Biochemist: The target is the cation transport regulator ChaB: MPYKTNKDLPENVKNHLPKHAQDIFREAFNHAHEEYSDPSKRRDPDEELDTVCFKVAWAAVHNKYEKGEDKDWHRF

The starting antibody Fv, with its heavy chain (HC) and light chain (LC) each numbered sequentially, is: VH: QVQLQESGPGLVKPSQTLSLTCSFSGFSLSTYGEGVGWIRQPSGKGLEWLAHISYNDNKRYNPSLKSRLTISKDTSKNQVSLKITSVTAADTAVYFCAHLYDGFRSLDYWGQGTLVTVSS VL: DIQMTQSTSSLSASVGDRVTITCRASQSIKSFLNWYQQKPGKAVKLLIYYASFLQSGVPSRFSGSGSGTDYTLTISSLQQEDFATYFCQQGDETPLTFGQGTKLEIK

In silico complex, binder last:
């Protein structure tokens, strides 16, 4: 499990997301890290594991939140 | 292996509704993170994102056209459709559909495009 | 909306040249910056995603860099097939927006 708590997340994630979105990011990243450790499960087996995990984690955040005109993340 | 193909009417009269269909293969819109977007390009001009739809039916529209746009999917047919109401000459363009993943929102595979001309 | 500006609309170069194309966002886009190549009669092709990651099947002479508001696409040794129009696009927030394009022409 790469990120055990939200404190372990990259600074750019912690600085840009509210706590609930950080929880979503962390859970999705850790799940993807476990699932895609096998390269054959990736769409592109040559893509680096951490890159795949960041794609999945940001997709999870974007499914729930979008940045508004006030530059804050809003659930939708 | 991912392939997308646009189909549309070619010619549409002003004030009518433009309907476009994107048929694709190599991915499923039931799969986490997958999405399809629509982009248009008037002759000799830049690219304009119109809308995209995600696997979980989340829809995003360009606010400059939002009142005229409707995007929908038929996951079982591997199809996405876009409707644009009340068209004018300004809607004349090549229309592309493209695959995107919600993560970085990059449009990694595009169709060839279909020309739609709005003319009397 | 985030405006994407490519300050150069047309650029002339010769085969073998090192070419850079720049893109500026009106606000930080946190490296959610993608680069595309468009040629007449062909599907648009993704080259670079997330500022610096090379798309599968794209030659290694293409590279991307930048952060915040300023991003660059570099072609280290220009080839005949690289003459095309190049667009940047931000993926940080909707509406997704593109630069106006930079046409790379043979000198």
């Amino acid at each position: 499990m790469p990120y055990k708590t939200n404190k372990d997340l990259p600074e750019n994630v912690k600085n840009h997301l509210p706590k609930h979105a950080q929880d979503i990011f962390r859970e999705a990243f850790n799940h993807a890290h476990e699932e895609y450790s096998d390269p054959s499960k990736r769409r592109d087996p040559d893509e680096e594991l951490d890159t795949v995990c960041f794609k999945v984690a940001w997709a999870a955040v974007h499914n729930k939140y979008e940045k508004g005109e006030d530059k804050d993340w809003h659930r939708f | 292996q991912v392939q997308l193909q646009e189909s549309g009417p070619g010619l549409v009269k002003p004030s009518q509704t433009l309907s476009l269909t994107c048929s694709f293969s190599g991915f499923s819109l039931s799969t986490y993170g997958e999405g399809v977007g629509w982009i248009r390009q008037p002759s000799g001009k830049g690219l304009e994102w119109l809308a995209h739809i995600s696997y979980n039916d989340n829809k995003r529209y360009n606010p400059s056209l939002k009142s005229r746009l409707t995007i929908s999917k038929d996951t079982s047919k591997n199809q996405v459709s876009l409707k644009i109401t009340s068209v004018t000459a300004a809607d004349t363009a090549v229309y592309f559909c493209a695959h995107l993943y919600d993560g970085f929102r990059s449009l990694d595979y595009w169709g060839q495009g279909t020309l739609v001309t709005v003319s009397s | 909306d985030i405006q994407m500006t490519q300050s150069t609309s047309s650029l002339s170069a010769s085969v073998g040249d090192r070419v850079t194309i720049t893109c500026r966002a009106s606000q930080s886009i946190k490296s959610f910056l993608n680069w595309y190549q468009q040629k007449p009669g062909k599907a648009v092709k993704l080259l670079i995603y997330y500022a610096s990651f090379l798309q599968s099947g794209v030659p290694s002479r293409f590279s991307g860099s930048g952060s915040g508001t300023d991003y660059t696409l570099t072609i280290s040794s220009l080839q005949q097939e690289d003459f095309a129009t190049y667009f940047c696009q931000q993926g940080d927030e909707t509406p997704l927006t593109f630069g106006q394009g930079t046409k790379l022409e043979i000198k």

Structural biologist: Every structure and outcome here comes from computation, and none reflects a measured affinity.

Biochemist: What happens in the first round, with HC D102M?

Structural biologist: This CDR-H3 aspartate rests against target A59 and hydrogen-bonds through its backbone to target H62. Methionine is predicted to weaken binding, so the starting design remains the incumbent. The variant has no reliable pose, which leaves the cause unclear.

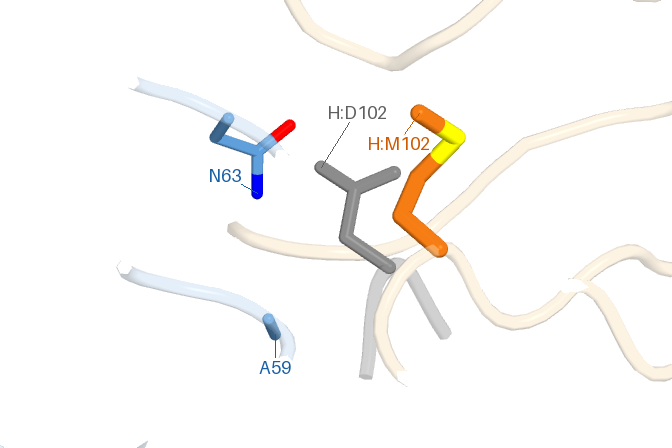
HC D102M is shown near target A59 and N63, with the old side chain gray, the new one orange and target residues blue. These views use one predicted model apiece and draw its polar contacts as dashes; a bond that most other predictions lack is treated as absent in the text.

Biochemist: What about HC Y32F?

Structural biologist: The CDR-H1 tyrosine lies against target V56, A59 and A60 and hydrogen-bonds to the backbone of V56 and A60. Predicted affinity increases greatly, and this variant becomes the incumbent. Phenylalanine keeps the packing without those hydrogen bonds. Elsewhere, HC N56 gains a hydrogen bond to target N63, and LC D92 a salt bridge to target K67. This nonpolar helical patch probably suits a plain ring better than a hydroxyl that must shed water to fit.

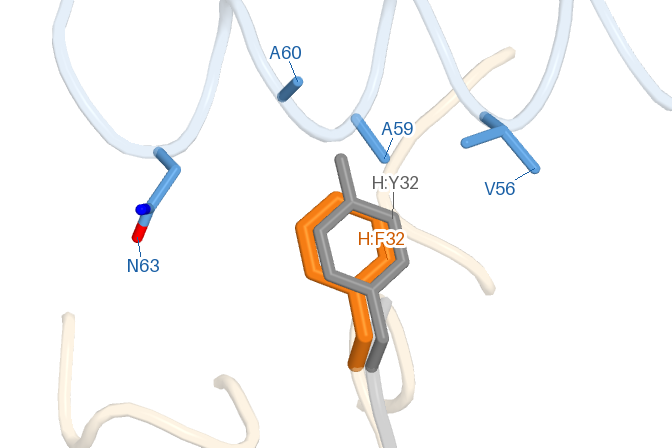
HC Y32F is shown with target V56, A59, A60 and N63.

Biochemist: How does HC R105D fare?

Structural biologist: The arginine, in CDR-H3, contacts target H62 and forms a salt bridge with target E66. The substitution is predicted to impair binding severely. No dependable pose emerges, but a negative charge facing that glutamate would plausibly turn attraction into repulsion, and the shorter side chain also gives up reach.

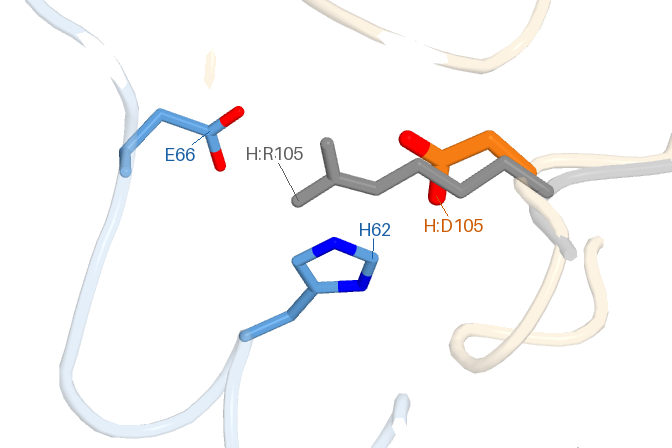
HC R105D, laid onto the earlier design's pose, is shown with target H62 and E66.

Biochemist: And its neighbor, with HC F104S?

Structural biologist: That CDR-H3 ring sits against target F54 and K55. The serine variant is expected to be a far weaker binder. It cannot be placed with confidence, though a small polar group is unlikely to replace the broad nonpolar surface that phenylalanine offers this helix.

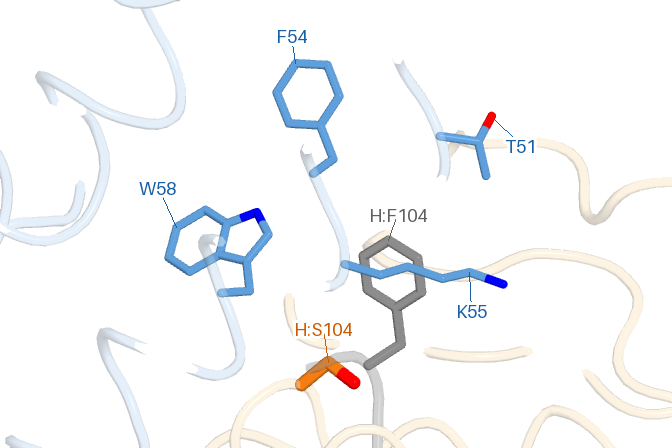
HC F104S is shown with target T51, F54, K55 and W58.

Biochemist: What comes of pairing HC R60S with LC D92E?

Structural biologist: HC R60, in CDR-H2, forms a salt bridge with target E66 and leans on target F76, while LC D92, in CDR-L3, pairs with target K67. The combination underperforms the incumbent in silico. LC E92 keeps its salt bridge, but HC S60 makes no lasting contact. HC N58 also loses target F76, and LC E93 its bridge to target K71. Losing the arginine seems the likelier cause, although this round cannot separate the substitutions.

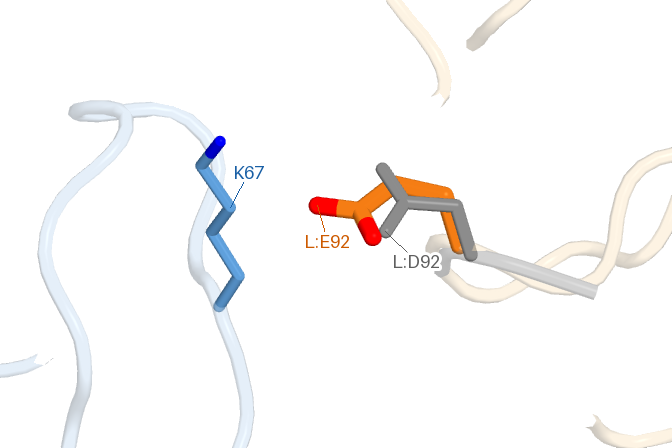
LC D92E is shown with target K67.

Biochemist: What does LC K30N do?

Structural biologist: This CDR-L1 lysine touches target H16 and sits near the like charge of target K67. Predicted affinity is essentially unchanged, so the incumbent stays. Asparagine keeps the histidine contact and removes the charge, while HC N58 loses target F76. Relieving that repulsion apparently brings little net benefit.

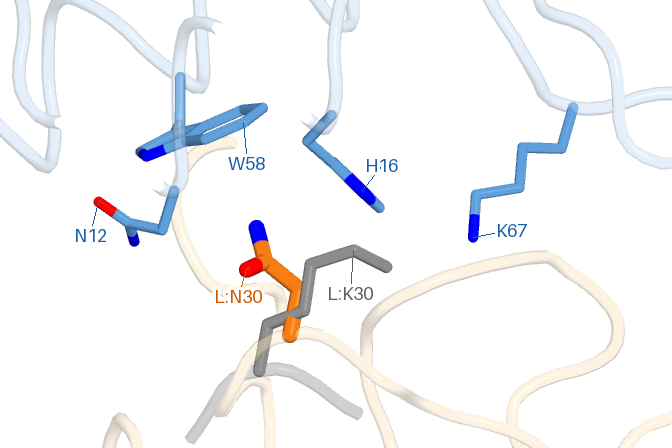
LC K30N is shown with target N12, H16, W58 and K67.

Biochemist: How about HC R60I on its own?

Structural biologist: The arginine engages target E66 and F76, and replacing it is predicted to weaken binding. Isoleucine finds no stable partner. HC N58 loses target F76, and LC D92 loses its bridge to target K67, which LC E93 now touches. With both serine and isoleucine failing to make contact, the position probably needs arginine's length and charge.

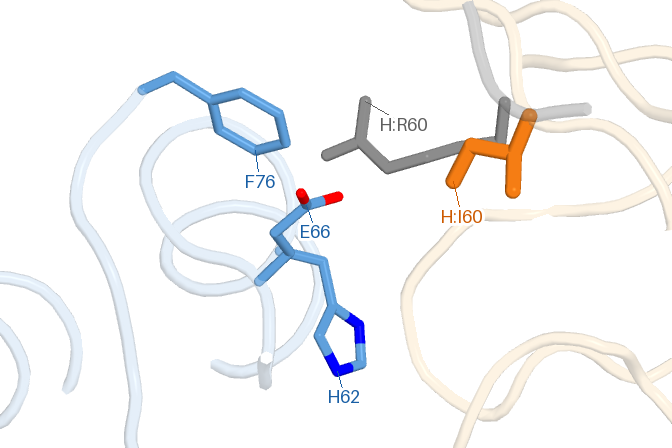
HC R60I is shown with target H62, E66 and F76.

Biochemist: What follows from LC F53H?

Structural biologist: The CDR-L2 phenylalanine rests on target T51. Histidine is predicted to improve binding and joins HC Y32F in the incumbent. It preserves the packing and adds a hydrogen bond to the threonine, suggesting that a polar ring better matches a partner bearing both methyl and hydroxyl groups. Elsewhere, LC E93 gains contact with target K67 as LC D92 loses its bridge there, and HC F32 slips off target V56.

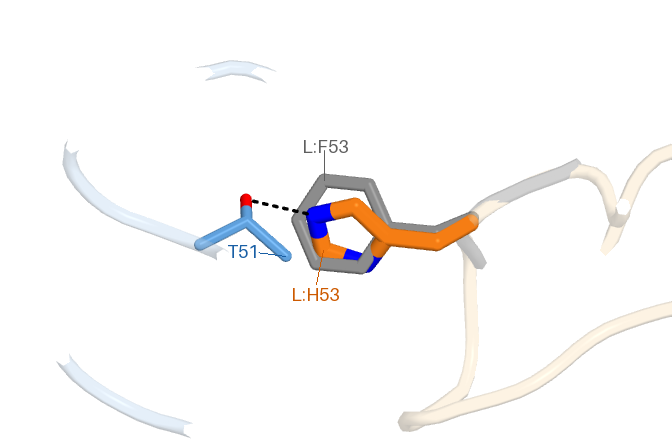
LC F53H is shown with target T51.

Biochemist: What is the prediction for HC R105K?

Structural biologist: This is again the arginine that meets target H62 and E66. Predicted affinity decreases sharply, and no trustworthy pose results. Since lysine and aspartate both fare badly, positive charge alone seems insufficient. Arginine's reach and its flat guanidinium group, able to donate several hydrogen bonds, may be what matters.

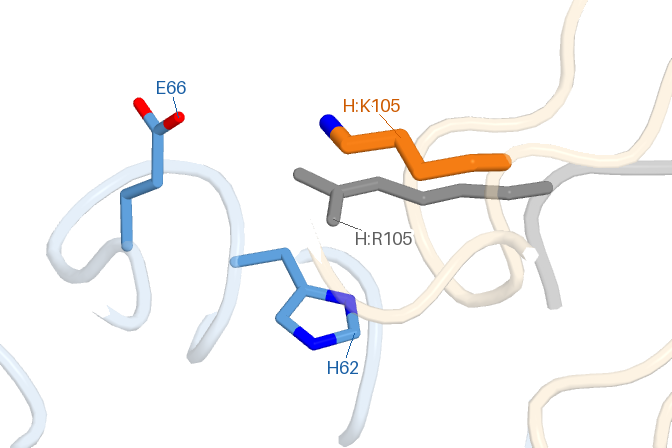
HC R105K is shown with target H62 and E66.

Biochemist: And HC F32I?

Structural biologist: In the incumbent, this ring covers target A59 and A60. Isoleucine is predicted to weaken binding greatly. Its pose is uncertain, but the series suggests that being nonpolar is not enough: a flat ring may lie across these small alanines in a way that a shorter, branched side chain cannot.

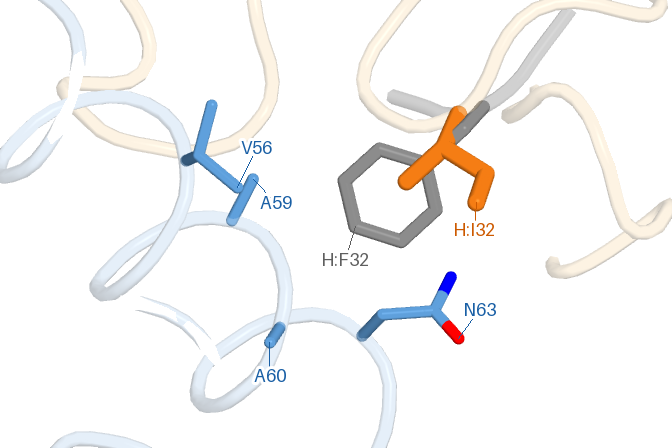
HC F32I is shown with target V56, A59, A60 and N63.

Biochemist: How does HC Y101M compare?

Structural biologist: The CDR-H3 tyrosine presses against target K55 and A59. This variant underperforms by a wide margin in silico. Methionine only grazes target R43 and K55, and HC D102 loses its contact with target A59. The rigid ring probably supplies packing and supports the neighboring loop residues better than a flexible chain does.

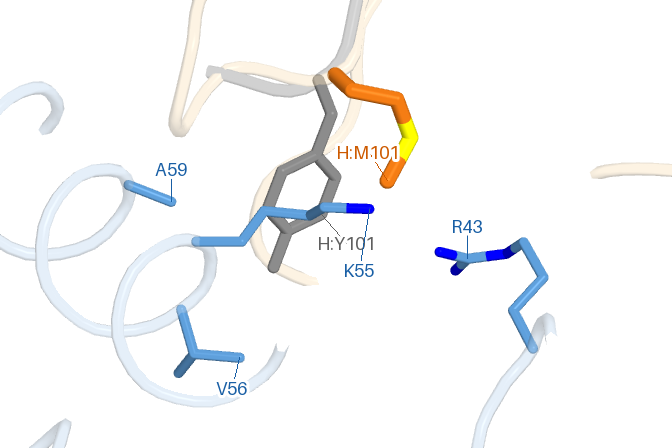
HC Y101M is shown with target R43, K55, V56 and A59.

Biochemist: What happens with HC E34D?

Structural biologist: The CDR-H1 glutamate forms a salt bridge with R43 in a target loop. Predicted affinity holds about level, and the substitution is not carried forward. Aspartate keeps the bridge, so either acid seems adequate. HC Y55 loses its contacts with target N63, while HC N58 gains a hydrogen bond there. The backbones of HC G103 and LC T94 also gain bonds to target H62 and E66, respectively.

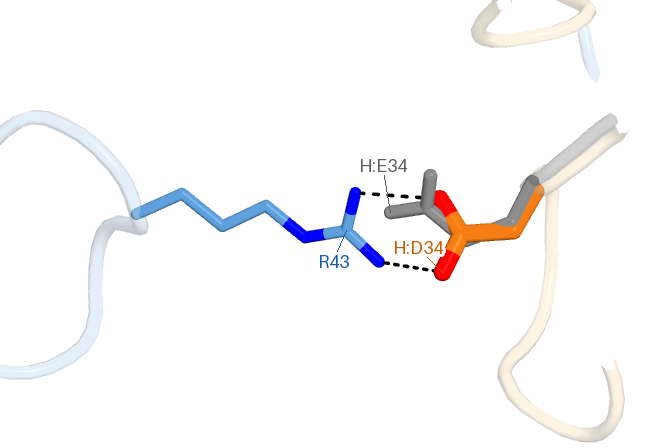
HC E34D is shown with target R43.

Biochemist: What about LC F32Q?

Structural biologist: This CDR-L1 phenylalanine lies against target W58. Glutamine is predicted to impair binding severely. It merely brushes target W58 and H62, and LC E93 loses its bridge to target K71. HC F104 and LC K30 pick up contacts with the tryptophan, and HC G103 a backbone bond to target H62, but these apparently cannot replace the aromatic pairing.

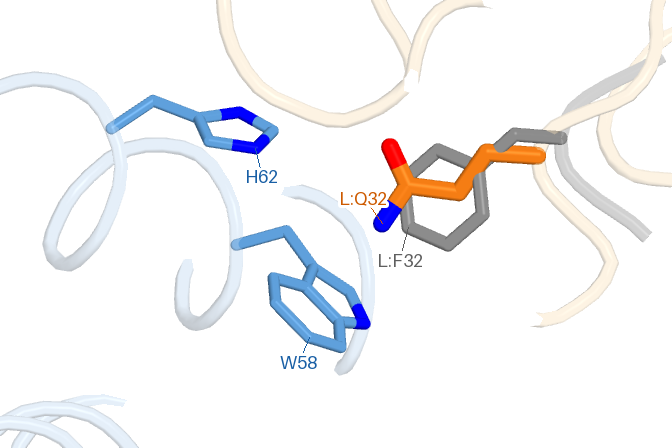
LC F32Q is shown with target W58 and H62.

Biochemist: And HC N58D?

Structural biologist: The CDR-H2 asparagine hydrogen-bonds to the backbone of target N63 and touches target F76. The variant is expected to be a much weaker binder. Aspartate holds no consistent contact, and HC D102 loses target A59, although LC Y49 gains target T51. A likely reason is that aspartate lacks the amide's hydrogen-bond donor and brings a charge that is costly to bury.

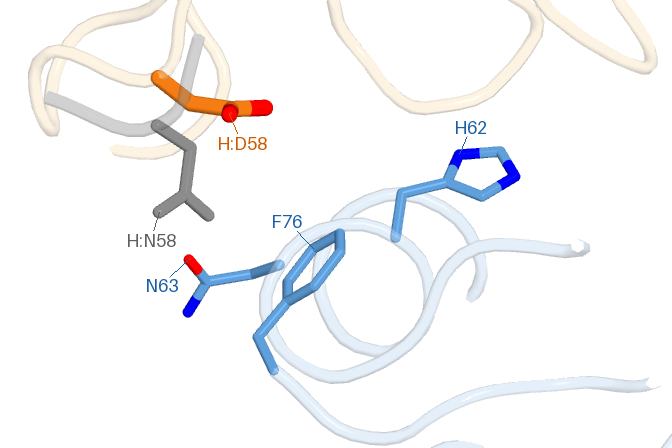
HC N58D is shown with target H62, N63 and F76.

Biochemist: What do HC N56S and LC K30D do together?

Structural biologist: HC N56, in CDR-H2, hydrogen-bonds to target N63, and LC K30 touches target H16 near target K67. The pair is predicted to strengthen binding, so both enter the incumbent. HC S56 keeps the hydrogen bond, while LC D30 only skims target N12 and H16. HC N58 gains a bond to target N63 as HC Y55 loses one, and LC D92 regains its bridge to target K67. A smaller CDR-H2 side chain or a better charge balance could help, but neither substitution can be credited alone.

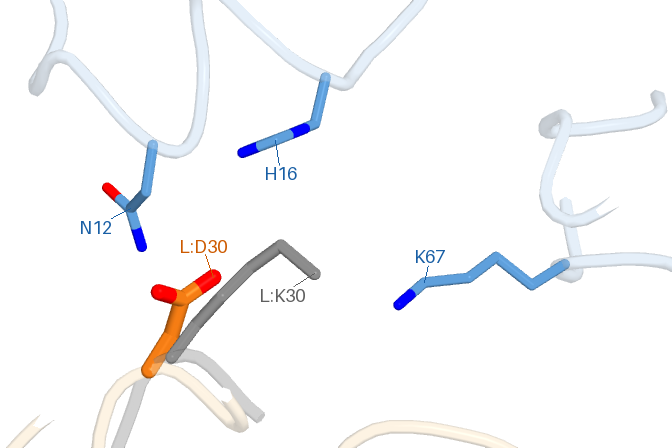
LC K30D is shown with target N12, H16 and K67.

Biochemist: How does HC T31A fare?

Structural biologist: This CDR-H1 threonine has no persistent contact with the target. The variant matches the incumbent in silico and is not adopted. Alanine makes no lasting contact either, which probably explains the indifference.

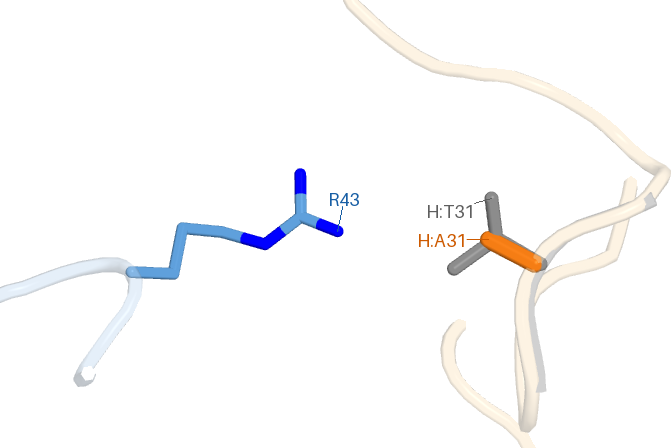
HC T31A is shown with target R43.

Biochemist: What about LC D30L?

Structural biologist: The aspartate makes only glancing contact with target N12 and H16. Predicted affinity stays about the same, so aspartate remains. Leucine settles against target H16 without evident benefit. Together with the asparagine result, this suggests a tolerant position that does not require a negative charge.

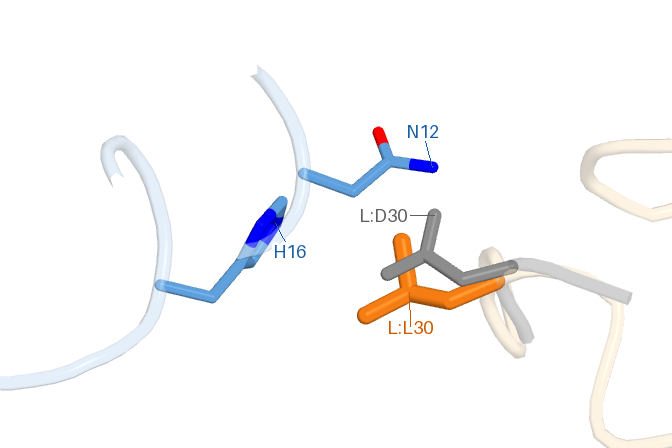
LC D30L is shown with target N12 and H16.

Biochemist: And LC Y49F?

Structural biologist: This framework tyrosine hydrogen-bonds to target E47. The substitution is predicted to leave binding much as it is, and the incumbent stands. Phenylalanine gives up that bond but contacts target T51 and K55. HC F104 also gains target W58, and LC S56 a hydrogen bond to target D44, so the gains may offset the loss.

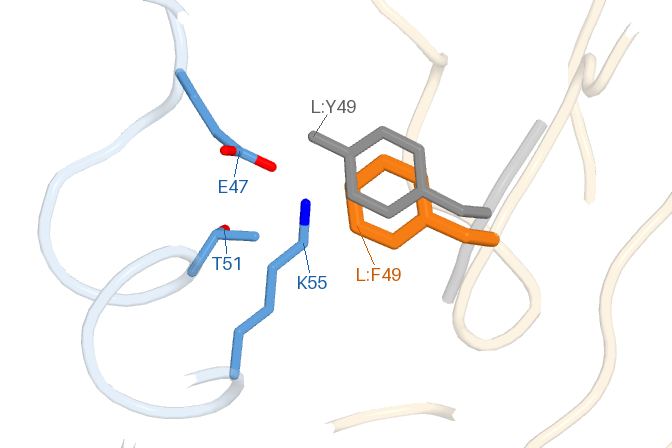
LC Y49F is shown with target E47, T51 and K55.

Biochemist: Which design ranks highest overall?

Structural biologist: The one carrying HC Y32F, HC N56S, LC K30D and LC F53H. It is expected to be a far stronger binder than the start, and its interface is modelled with confidence. Its sequence is: VH: QVQLQESGPGLVKPSQTLSLTCSFSGFSLSTFGEGVGWIRQPSGKGLEWLAHISYSDNKRYNPSLKSRLTISKDTSKNQVSLKITSVTAADTAVYFCAHLYDGFRSLDYWGQGTLVTVSS VL: DIQMTQSTSSLSASVGDRVTITCRASQSIDSFLNWYQQKPGKAVKLLIYYASHLQSGVPSRFSGSGSGTDYTLTISSLQQEDFATYFCQQGDETPLTFGQGTKLEIK

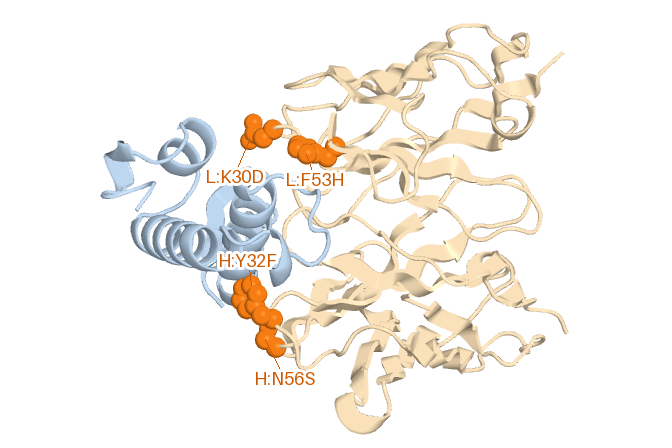
The whole final complex is shown with the target pale blue, the binder pale orange and side chains that differ from the start as orange spheres.

Biochemist: So what does this target want from a binder?

Structural biologist: The predictions favor aromatic rings along its helical surface: HC F32 over target V56, A59 and A60, HC Y101 over target K55, V56 and A59, HC F104 against target F54 and K55, and LC F32 against target W58. Phenylalanine is preferred to tyrosine at HC 32, whereas LC 53 favors histidine, which can hydrogen-bond to target T51.

Around those rings, they favor arginines at HC 60 and HC 105 facing target E66, a neutral amide at HC 58 beside target N63, and aspartate over methionine at HC 102. Either acid at HC 34 pairs with target R43. LC D92 and LC E93 meet target K67 and K71, though neither is tested alone. HC 31, LC 30 and LC 49 tolerate the single substitutions tried.

The predictions argue against replacing the core rings with small, branched or flexible side chains, putting an acid at HC 58, or giving up either arginine, even for lysine at HC 105.